# Reading substitutions in a nanobody against a Pirellulaceae protein

The target is a carboxypeptidase regulatory-like domain-containing protein from Pirellulaceae: MLLVPGCFGGNGVPLGSVEGRVTKDGSPISDATVTFFPEEGRPSVGVTDSDGRYSLQFTRDLDGAMVGKHRVNITYGGRQAPPDASDPTRRAKPVKSIPRQDIDWPEDIEVSRSDNTIDFDF

The starting binder is a 122-residue nanobody: QVQLVETGGGLVQAGGSLRLSCAASGNIFDTYLMGWYRQAPGKQRELVAAILTSGSANYADSVQGRFTISRDNAKNAVYLQMNSLTPEDTAVYFCNAIVFGPDRGKVIYDYWGQGTQVTVSS

A model of the two together, with the target as the first chain:
């Protein structure tokens, strides 16, 4: 029997917390997925809330993203939203009418070991 | 509960090709990010390639141009075409899926396959 260190990348992996807001023409974009792809290693993911705010998760148990340079993708809109877990019917709902947008942010984004606030406006 | 099963590993000579497949089963509502990781003996598990539901893909520098990740969202499957293999590609390859929890983006769940051995002989 051996105590096993935590998950994938938790021990010894430098992480910085990341939060921010996603807007288009000044308006928040809700339900957008934000993916930070580091140069090497595991990506971090987040989903924007109704105010367009997100925070990144590295694993189920660890927040943030790897320190260093990242390529960022932001995806929103499309055919239907995932089922809302609070909805007793658990049905996928038709998304109001915007086509899927799949945006590769044009510039690399730096994540520092500290707390990072990183906004995306397009 | 999501279960991942990898197939396609094996022994191949340097310069050869292999195609890995991974199918996810169980209650999959929104497999957001799928990917392939590898672990050589004595090394940490590293990302090889990841692909978003949209088809947007990211690759480790060491495999860029030689490997291609793809997915079939209808089958909840992800594939890795591996060309121009070298002995440095020898590893156990693991399929990974990131799935949103009931609270859509507040909790993510990782699922991992059991791994498939790839051995590239010189």
């Amino acid at each position: 029997m051996l105590l096993v260190p935590g998950c994938f990348g938790g021990n010894g992996v430098p992480l910085g917390s990341v939060e921010g807001r996603v807007t288009k023409d000044g308006s928040p974009i809700s339900d957008a997925t934000v993916t930070f792809f580091p140069e090497e290693g595991r990506p971090s993911v987040g989903v924007t809330d109704s105010d367009g705010r997100y925070s990144l998760q590295f694993t189920r148990d660890l927040d943030g993203a790897m320190v260093g340079k990242h390529r960022v993708n932001i995806t929103y809109g499309g055919r239907q939203a995932p089922p809302d877990a609070s909805d007793p019917t658990r049905r996928a709902k038709p998304v109001k009418s915007i086509p899927r947008q799949d945006i590769d942010w044009p510039e690399d984004i730096e994540v520092s070991r500290s707390d990072n606030t990183i906004d995306f406006d397009f | 509960q999501v279960q991942l099963v990898e197939t396609g590993g094996g022994l191949v000579q340097a310069g050869g090709s292999l195609r890995l497949s991974c199918a996810a089963s169980g209650n999959i509502f929104d497999t957001y990010l799928m990917g392939w990781y590898r672990q050589a003996p004595g090394k940490q598990r590293e990302l090889v390639a990841a692909i978003l539901t949209s088809g947007s893909a990211n690759y480790a520098d060491s495999v860029q141009g030689r490997f291609t990740i793809s997915r079939d969202n209808a089958k909840n499957a992800v594939y890795l075409q591996m060309n121009s293999l070298t002995p440095e590609d020898t590893a156990v390859y693991f399929c990974n899926a990131i799935v949103f929890g009931p609270d859509r983006g507040k909790v993510i769940y990782d699922y991992w396959g059991q791994g498939t051995q790839v051995t590239v002989s010189s």

Numbering runs sequentially along each chain, with no antibody scheme. The site centres on target strands carrying T33, T35, F37, V45 and V47, with charged D31, R42, R71 and D102 nearby. All structures and binding effects here are computed predictions, not experimental measurements. Each variant is built from and compared with the reference, the best design so far.

## N58Q and G105T

Do these substitutions leave predicted affinity intact?

Result: Yes, it is about the same, and the reference stays. In CDR2, Q58 still rests against target F37 but loses asparagine's hydrogen bond to target R71. In CDR3, T105 adds packing against target V47 and D49, which may compensate.

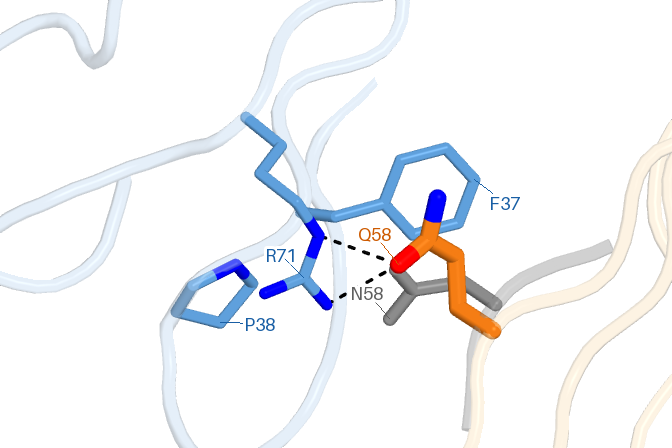
N58Q, with the old side chain gray, the new one orange, and target F37, P38 and R71 blue. These views use one predicted model apiece and draw its polar contacts as dashes; the text counts only contacts that most of the models share.

## L52S and D110F

How does predicted affinity change with this pair?

Result: It falls sharply, and neither is kept. The variant cannot be placed reliably, so only the old contacts offer clues. Serine shrinks a CDR2 side chain that covered target T35, F37 and N73, while phenylalanine cannot form CDR3's salt bridge to target R42.

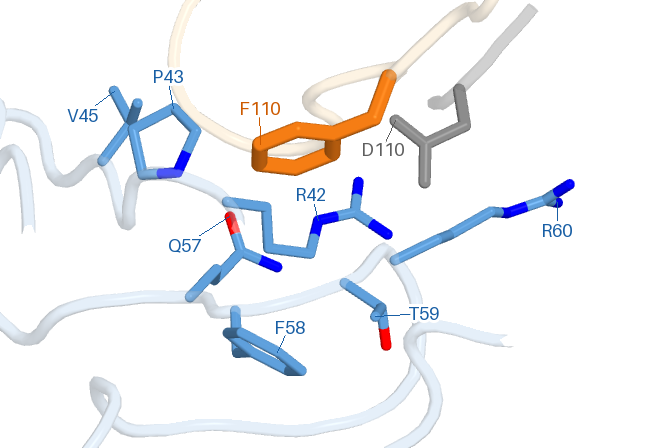
D110F beside target R42, P43 and Q57 to R60.

## F29Y and S56L

In which direction do these push predicted binding?

Result: Nowhere much, so the reference stands. Y29 in CDR1 makes no lasting contact. In CDR2, L56 settles against target N73, which serine only grazed, but binder S54 loses its hydrogen bond to target D102.

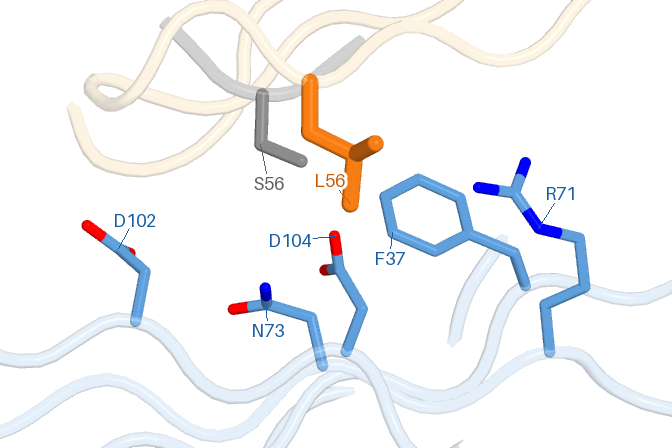
S56L among target F37, R71, N73 and D102.

## S56I and N96Y

Does predicted affinity survive this pair unchanged?

Result: No, it drops, and both are discarded. I56 leans on target D102, and binder S54 again loses its bond there. Y96 in CDR3 gains packing and a hydrogen bond with target R42. These contacts do not clearly explain the drop.

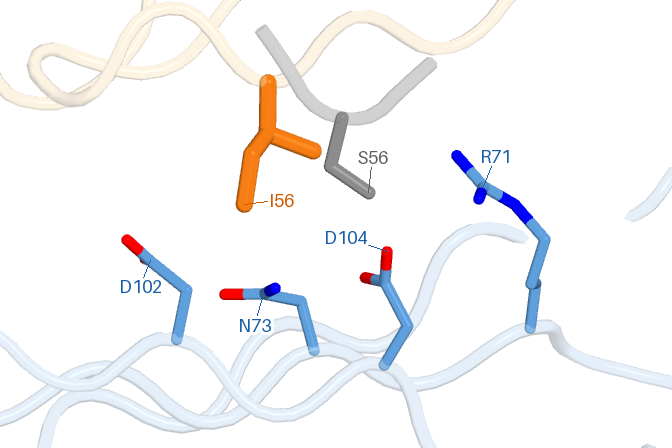
S56I near target R71, N73, D102 and D104.

## L33R and I108T

What happens to predicted affinity here?

Result: It falls steeply, and the reference stays. No dependable pose emerges. Previously, L33 in CDR1 lay against target F37 and P43, and I108 in CDR3 against target V45, Q57 and T59. Charged or polar replacements plausibly suit these partly nonpolar surfaces less well.

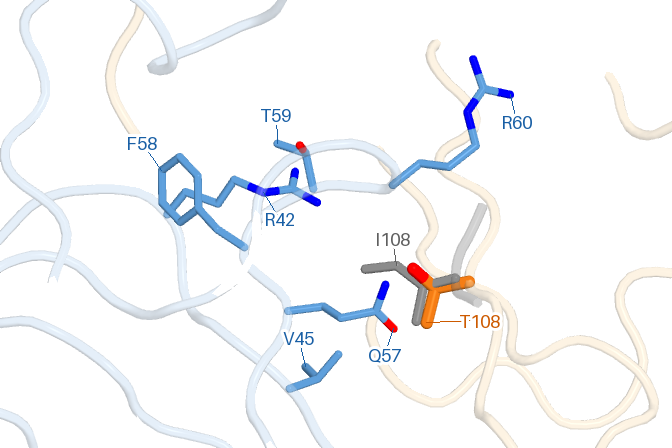
I108T, laid onto the earlier design's pose, with target V45, Q57 and T59.

## L52Y and S56Q

Which way do these CDR2 substitutions move predicted binding?

Result: Far downward, so neither is kept. Y52 retains leucine's contacts with target T35, F37 and N73, and Q56 gains a hydrogen bond to target D104. The ring may be too bulky, but the contacts alone leave the loss unexplained.

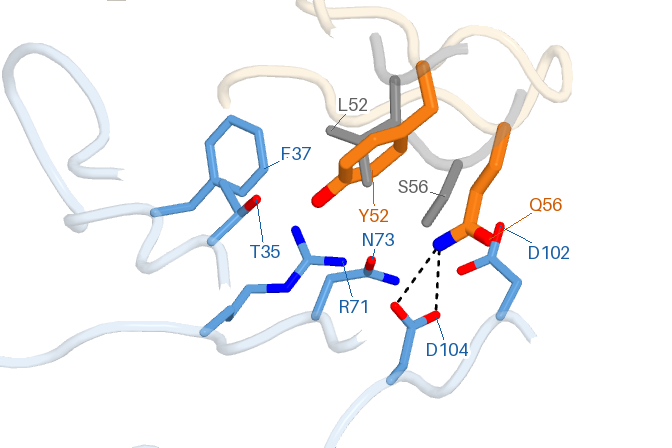
L52Y and S56Q with target T35, F37, N73 and D104.

## L33Y and T53D

Is predicted affinity preserved?

Result: No, it declines, and the reference stands. Y33 keeps target P43 but loses target F37, suggesting a poorer fit than leucine's. D53 in CDR2 forms a salt bridge with target R100, so a new charge pair does not guarantee a net gain.

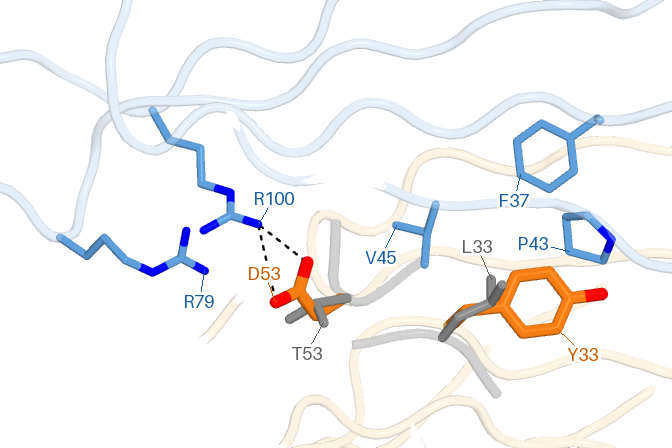
L33Y and T53D with target F37, P43 and R100.

## F100H and I108A

How does predicted affinity respond to these CDR3 substitutions?

Result: It falls, and both are dropped. H100 trades packing on target T33 and V47 for hydrogen bonds to target T33 and R79. A108 gives up isoleucine's contacts with target V45, Q57 and T59, and the binder shifts. The new polar bonds apparently do not repay the lost packing.

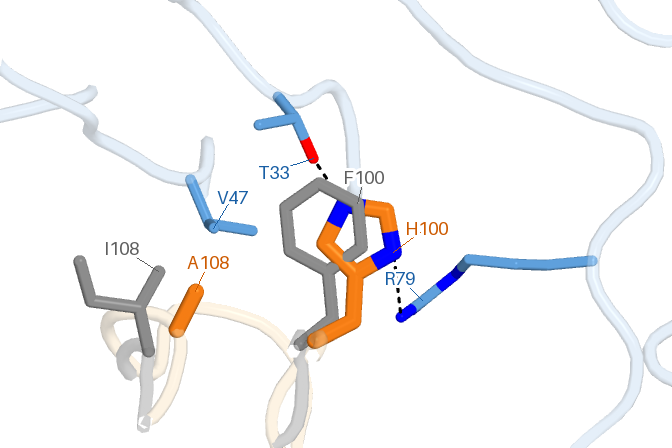
F100H and I108A, the old binder laid onto the new pose, with target T33, V47 and R79.

## G105K and D110Q

In which direction does this pair push predicted binding?

Result: Strongly downward, so the reference stays. K105 only brushes target D49 and Q57. Neutral Q110 reaches target R42 through a hydrogen bond instead of a salt bridge. Both variants lacking binder D110 fare badly, suggesting that its charge matters, though neither isolates it.

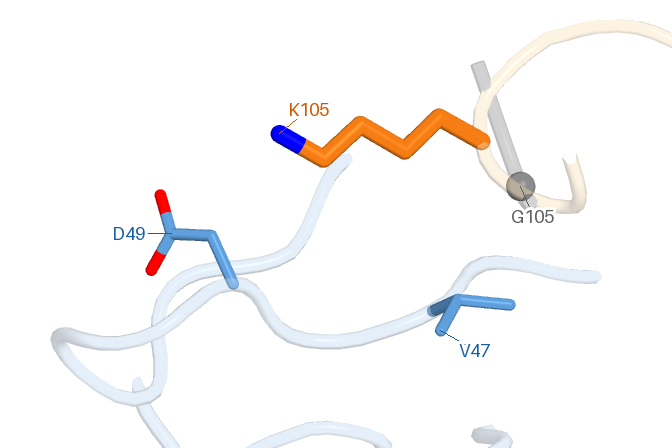
G105K near target V47 and D49.

## I98D and R104W

Do these CDR3 substitutions leave predicted affinity intact?

Result: No, it drops heavily, and neither is kept. D98 gains a salt bridge to target R42, while W104 exchanges arginine's bridge to target D31 for packing on target R79. Binder F100 and I108 also lose target T33 and T59, respectively, so the cost may extend beyond the substituted positions.

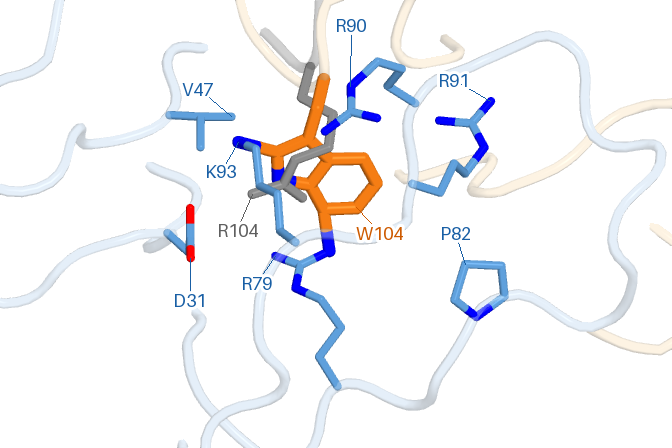
R104W with target D31, V47 and R79.

## S54T and G105P

What change in predicted affinity follows?

Result: It rises, and this variant becomes the reference. In CDR2, T54 preserves the hydrogen bond to target D102 and, with an extra methyl group, also reaches target T75. P105 has no persistent contact but may stiffen CDR3: binder K106 now meets target V47, and binder I108 gains a backbone hydrogen bond to target Q57. Either substitution could be responsible.

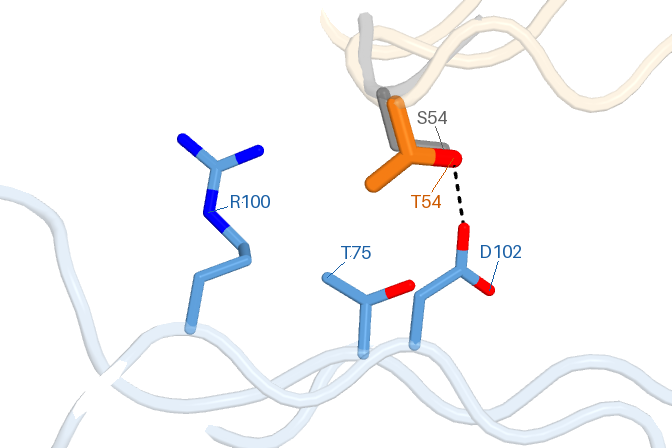
S54T beside target T75, R100 and D102.

## S56M and P102R

Where do these take predicted binding?

Result: It stays roughly put, as does the reference. M56 spreads over target F37, R71 and N73, but binder positions 54 and 56 both lose hydrogen bonds to target D102, perhaps an even trade. R102 in CDR3 merely skims target P83 to A85.

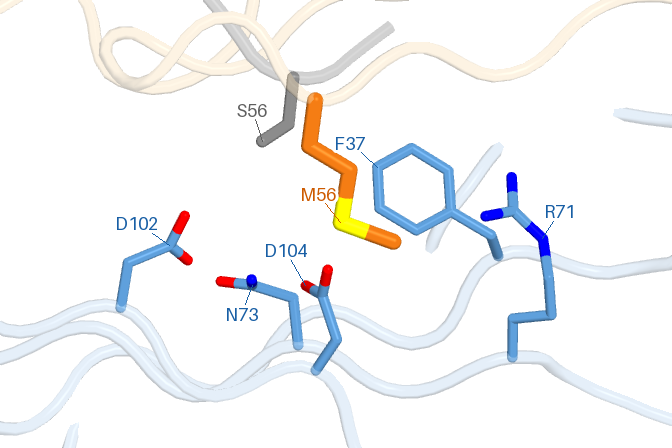
S56M with target F37, R71, N73 and D102.

## L33W and K106S

Does predicted affinity hold up under this pair?

Result: No, it plunges, and both are discarded. The pose is uncertain. Tryptophan may crowd the space L33 occupied beside target F37 and P43, while serine in CDR3 may be too short to replace K106 against target V47.

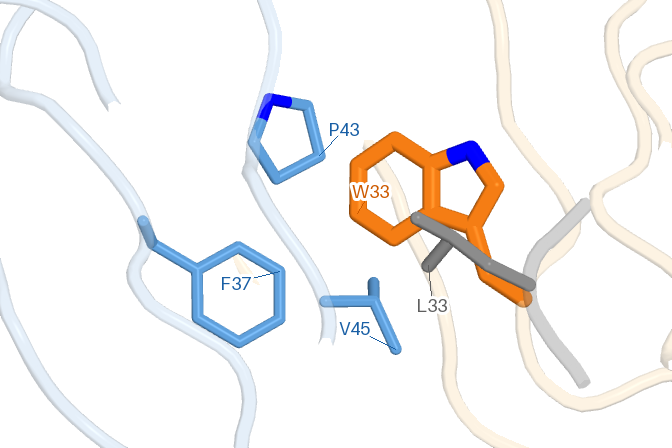
L33W with target F37, P43 and V45.

## Y32N and F100L

How does predicted affinity change without these rings?

Result: It holds about steady, and the reference stays. In CDR1, N32 gives up tyrosine's packing on target T33 and V45 and its hydrogen bond to target T35. L100 keeps only target V47. New framework contacts, binder Y37 with target R42 and binder D61 with target E40, may compensate.

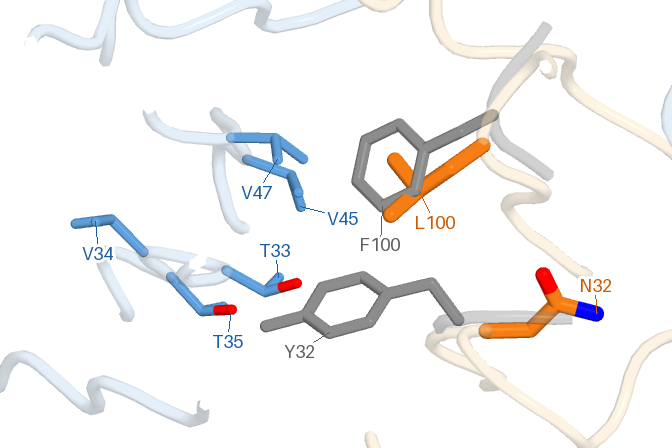
F100L and Y32N with target T33, T35, V45 and V47.

## D30T and V107Y

Which way does this pair push predicted binding?

Result: Neither way appreciably, so the reference stands. Binder position 30 in CDR1 has no stable contact before or after, and position 107 in CDR3 still only grazes target Q57. Binder Y109 loses its packing on target R60 without evident cost.

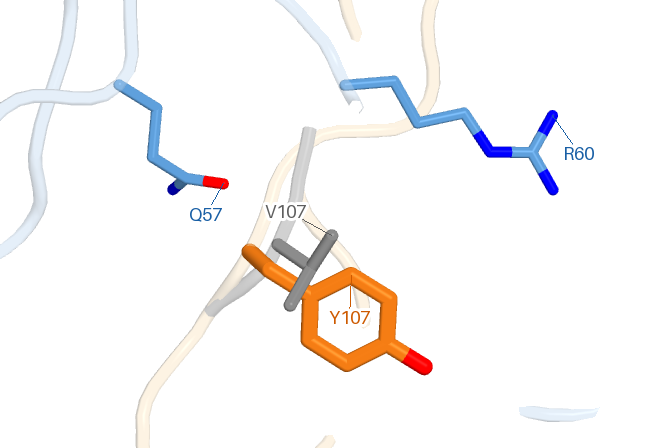
V107Y near target Q57 and R60.

## L33F and S56P

Is predicted affinity left intact?

Result: No, it falls a long way, and neither is kept. F33 still touches target F37 and P43, while P56 replaces a hydrogen bond to target D102 with packing. That bond was lost harmlessly in the S56M variant, so ring bulk or proline's backbone constraint seems a likelier cause.

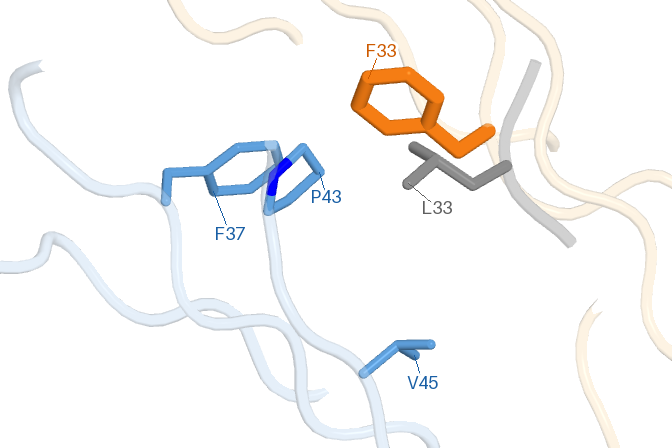
L33F beside target F37, P43 and V45.

## L52I and P102R

What do these substitutions do to predicted affinity?

Result: It rises, and both enter the reference. I52 keeps target T35 and N73 but releases target F37. Around it, binder A50 meets target P43, binder S56 switches its hydrogen bond from target D102 to target R71, and binder N58 bonds to the backbone of target P38. Binder R102 scarcely reaches target D84. A resettled CDR2 is a plausible cause, though L52I is never tested alone.

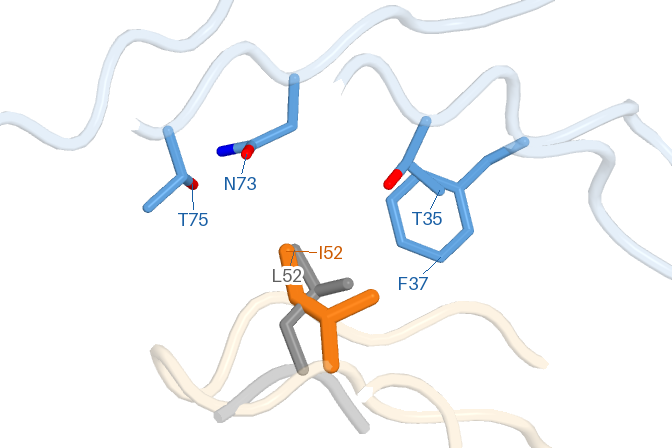
L52I among target T35, F37, N73 and T75.

## Y32H and L33I

In which direction do these CDR1 substitutions push predicted binding?

Result: It stays about level, and the reference is retained. H32 reproduces tyrosine's packing and its hydrogen bond to target T35. I33 keeps target P43 and adds target V45, consistent with room for a leucine-sized aliphatic side chain.

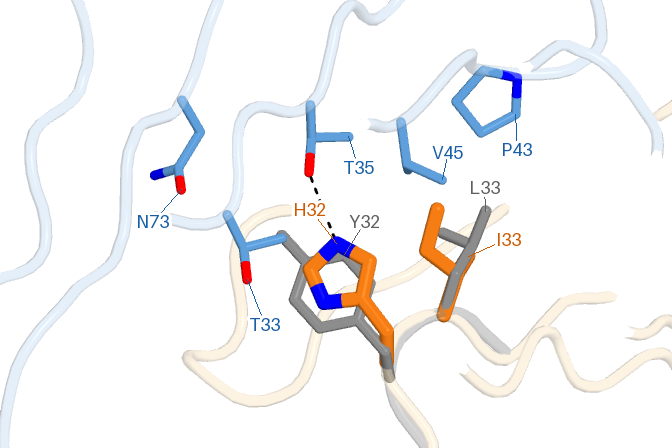
Y32H and L33I with target T33, T35, P43 and V45.

## What this target wants from a binder

The best design carries L52I, S54T, P102R and G105P: QVQLVETGGGLVQAGGSLRLSCAASGNIFDTYLMGWYRQAPGKQRELVAAIITTGSANYADSVQGRFTISRDNAKNAVYLQMNSLTPEDTAVYFCNAIVFGRDRPKVIYDYWGQGTQVTVSS

Its interface is modelled with confidence, and its predicted binding is far better than the starting binder's.

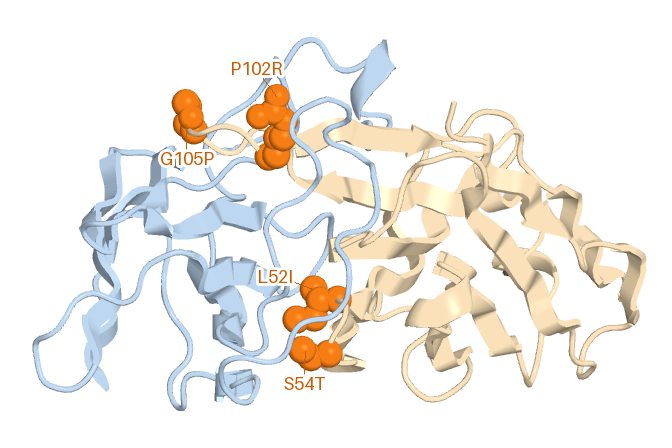
The final complex, target pale blue and binder pale orange, with side chains that differ from the start as orange spheres.

Because substitutions come in pairs, preferences at single positions are inferences. Against the target's strands, the predictions favor leucine or isoleucine at binder positions 33 and 52, with T54 offering a hydroxyl to target D102. In CDR3, they favor P105, a hydrophobic I108 against target Q57 and T59, and complementary charges: binder D110 for target R42 and binder R104 for target D31.

Binder Y32 and F100 cover target T33, V45 and V47 but tolerate some smaller replacements, and peripheral binder positions 29, 30 and 107 accept the changes tried.

The predictions disfavor variants with aromatics or arginine at binder position 33, serine or tyrosine at 52, a smaller side chain at 108, or either CDR3 salt bridge removed. Overall, they favor modest changes of shape that preserve the existing charge pairs.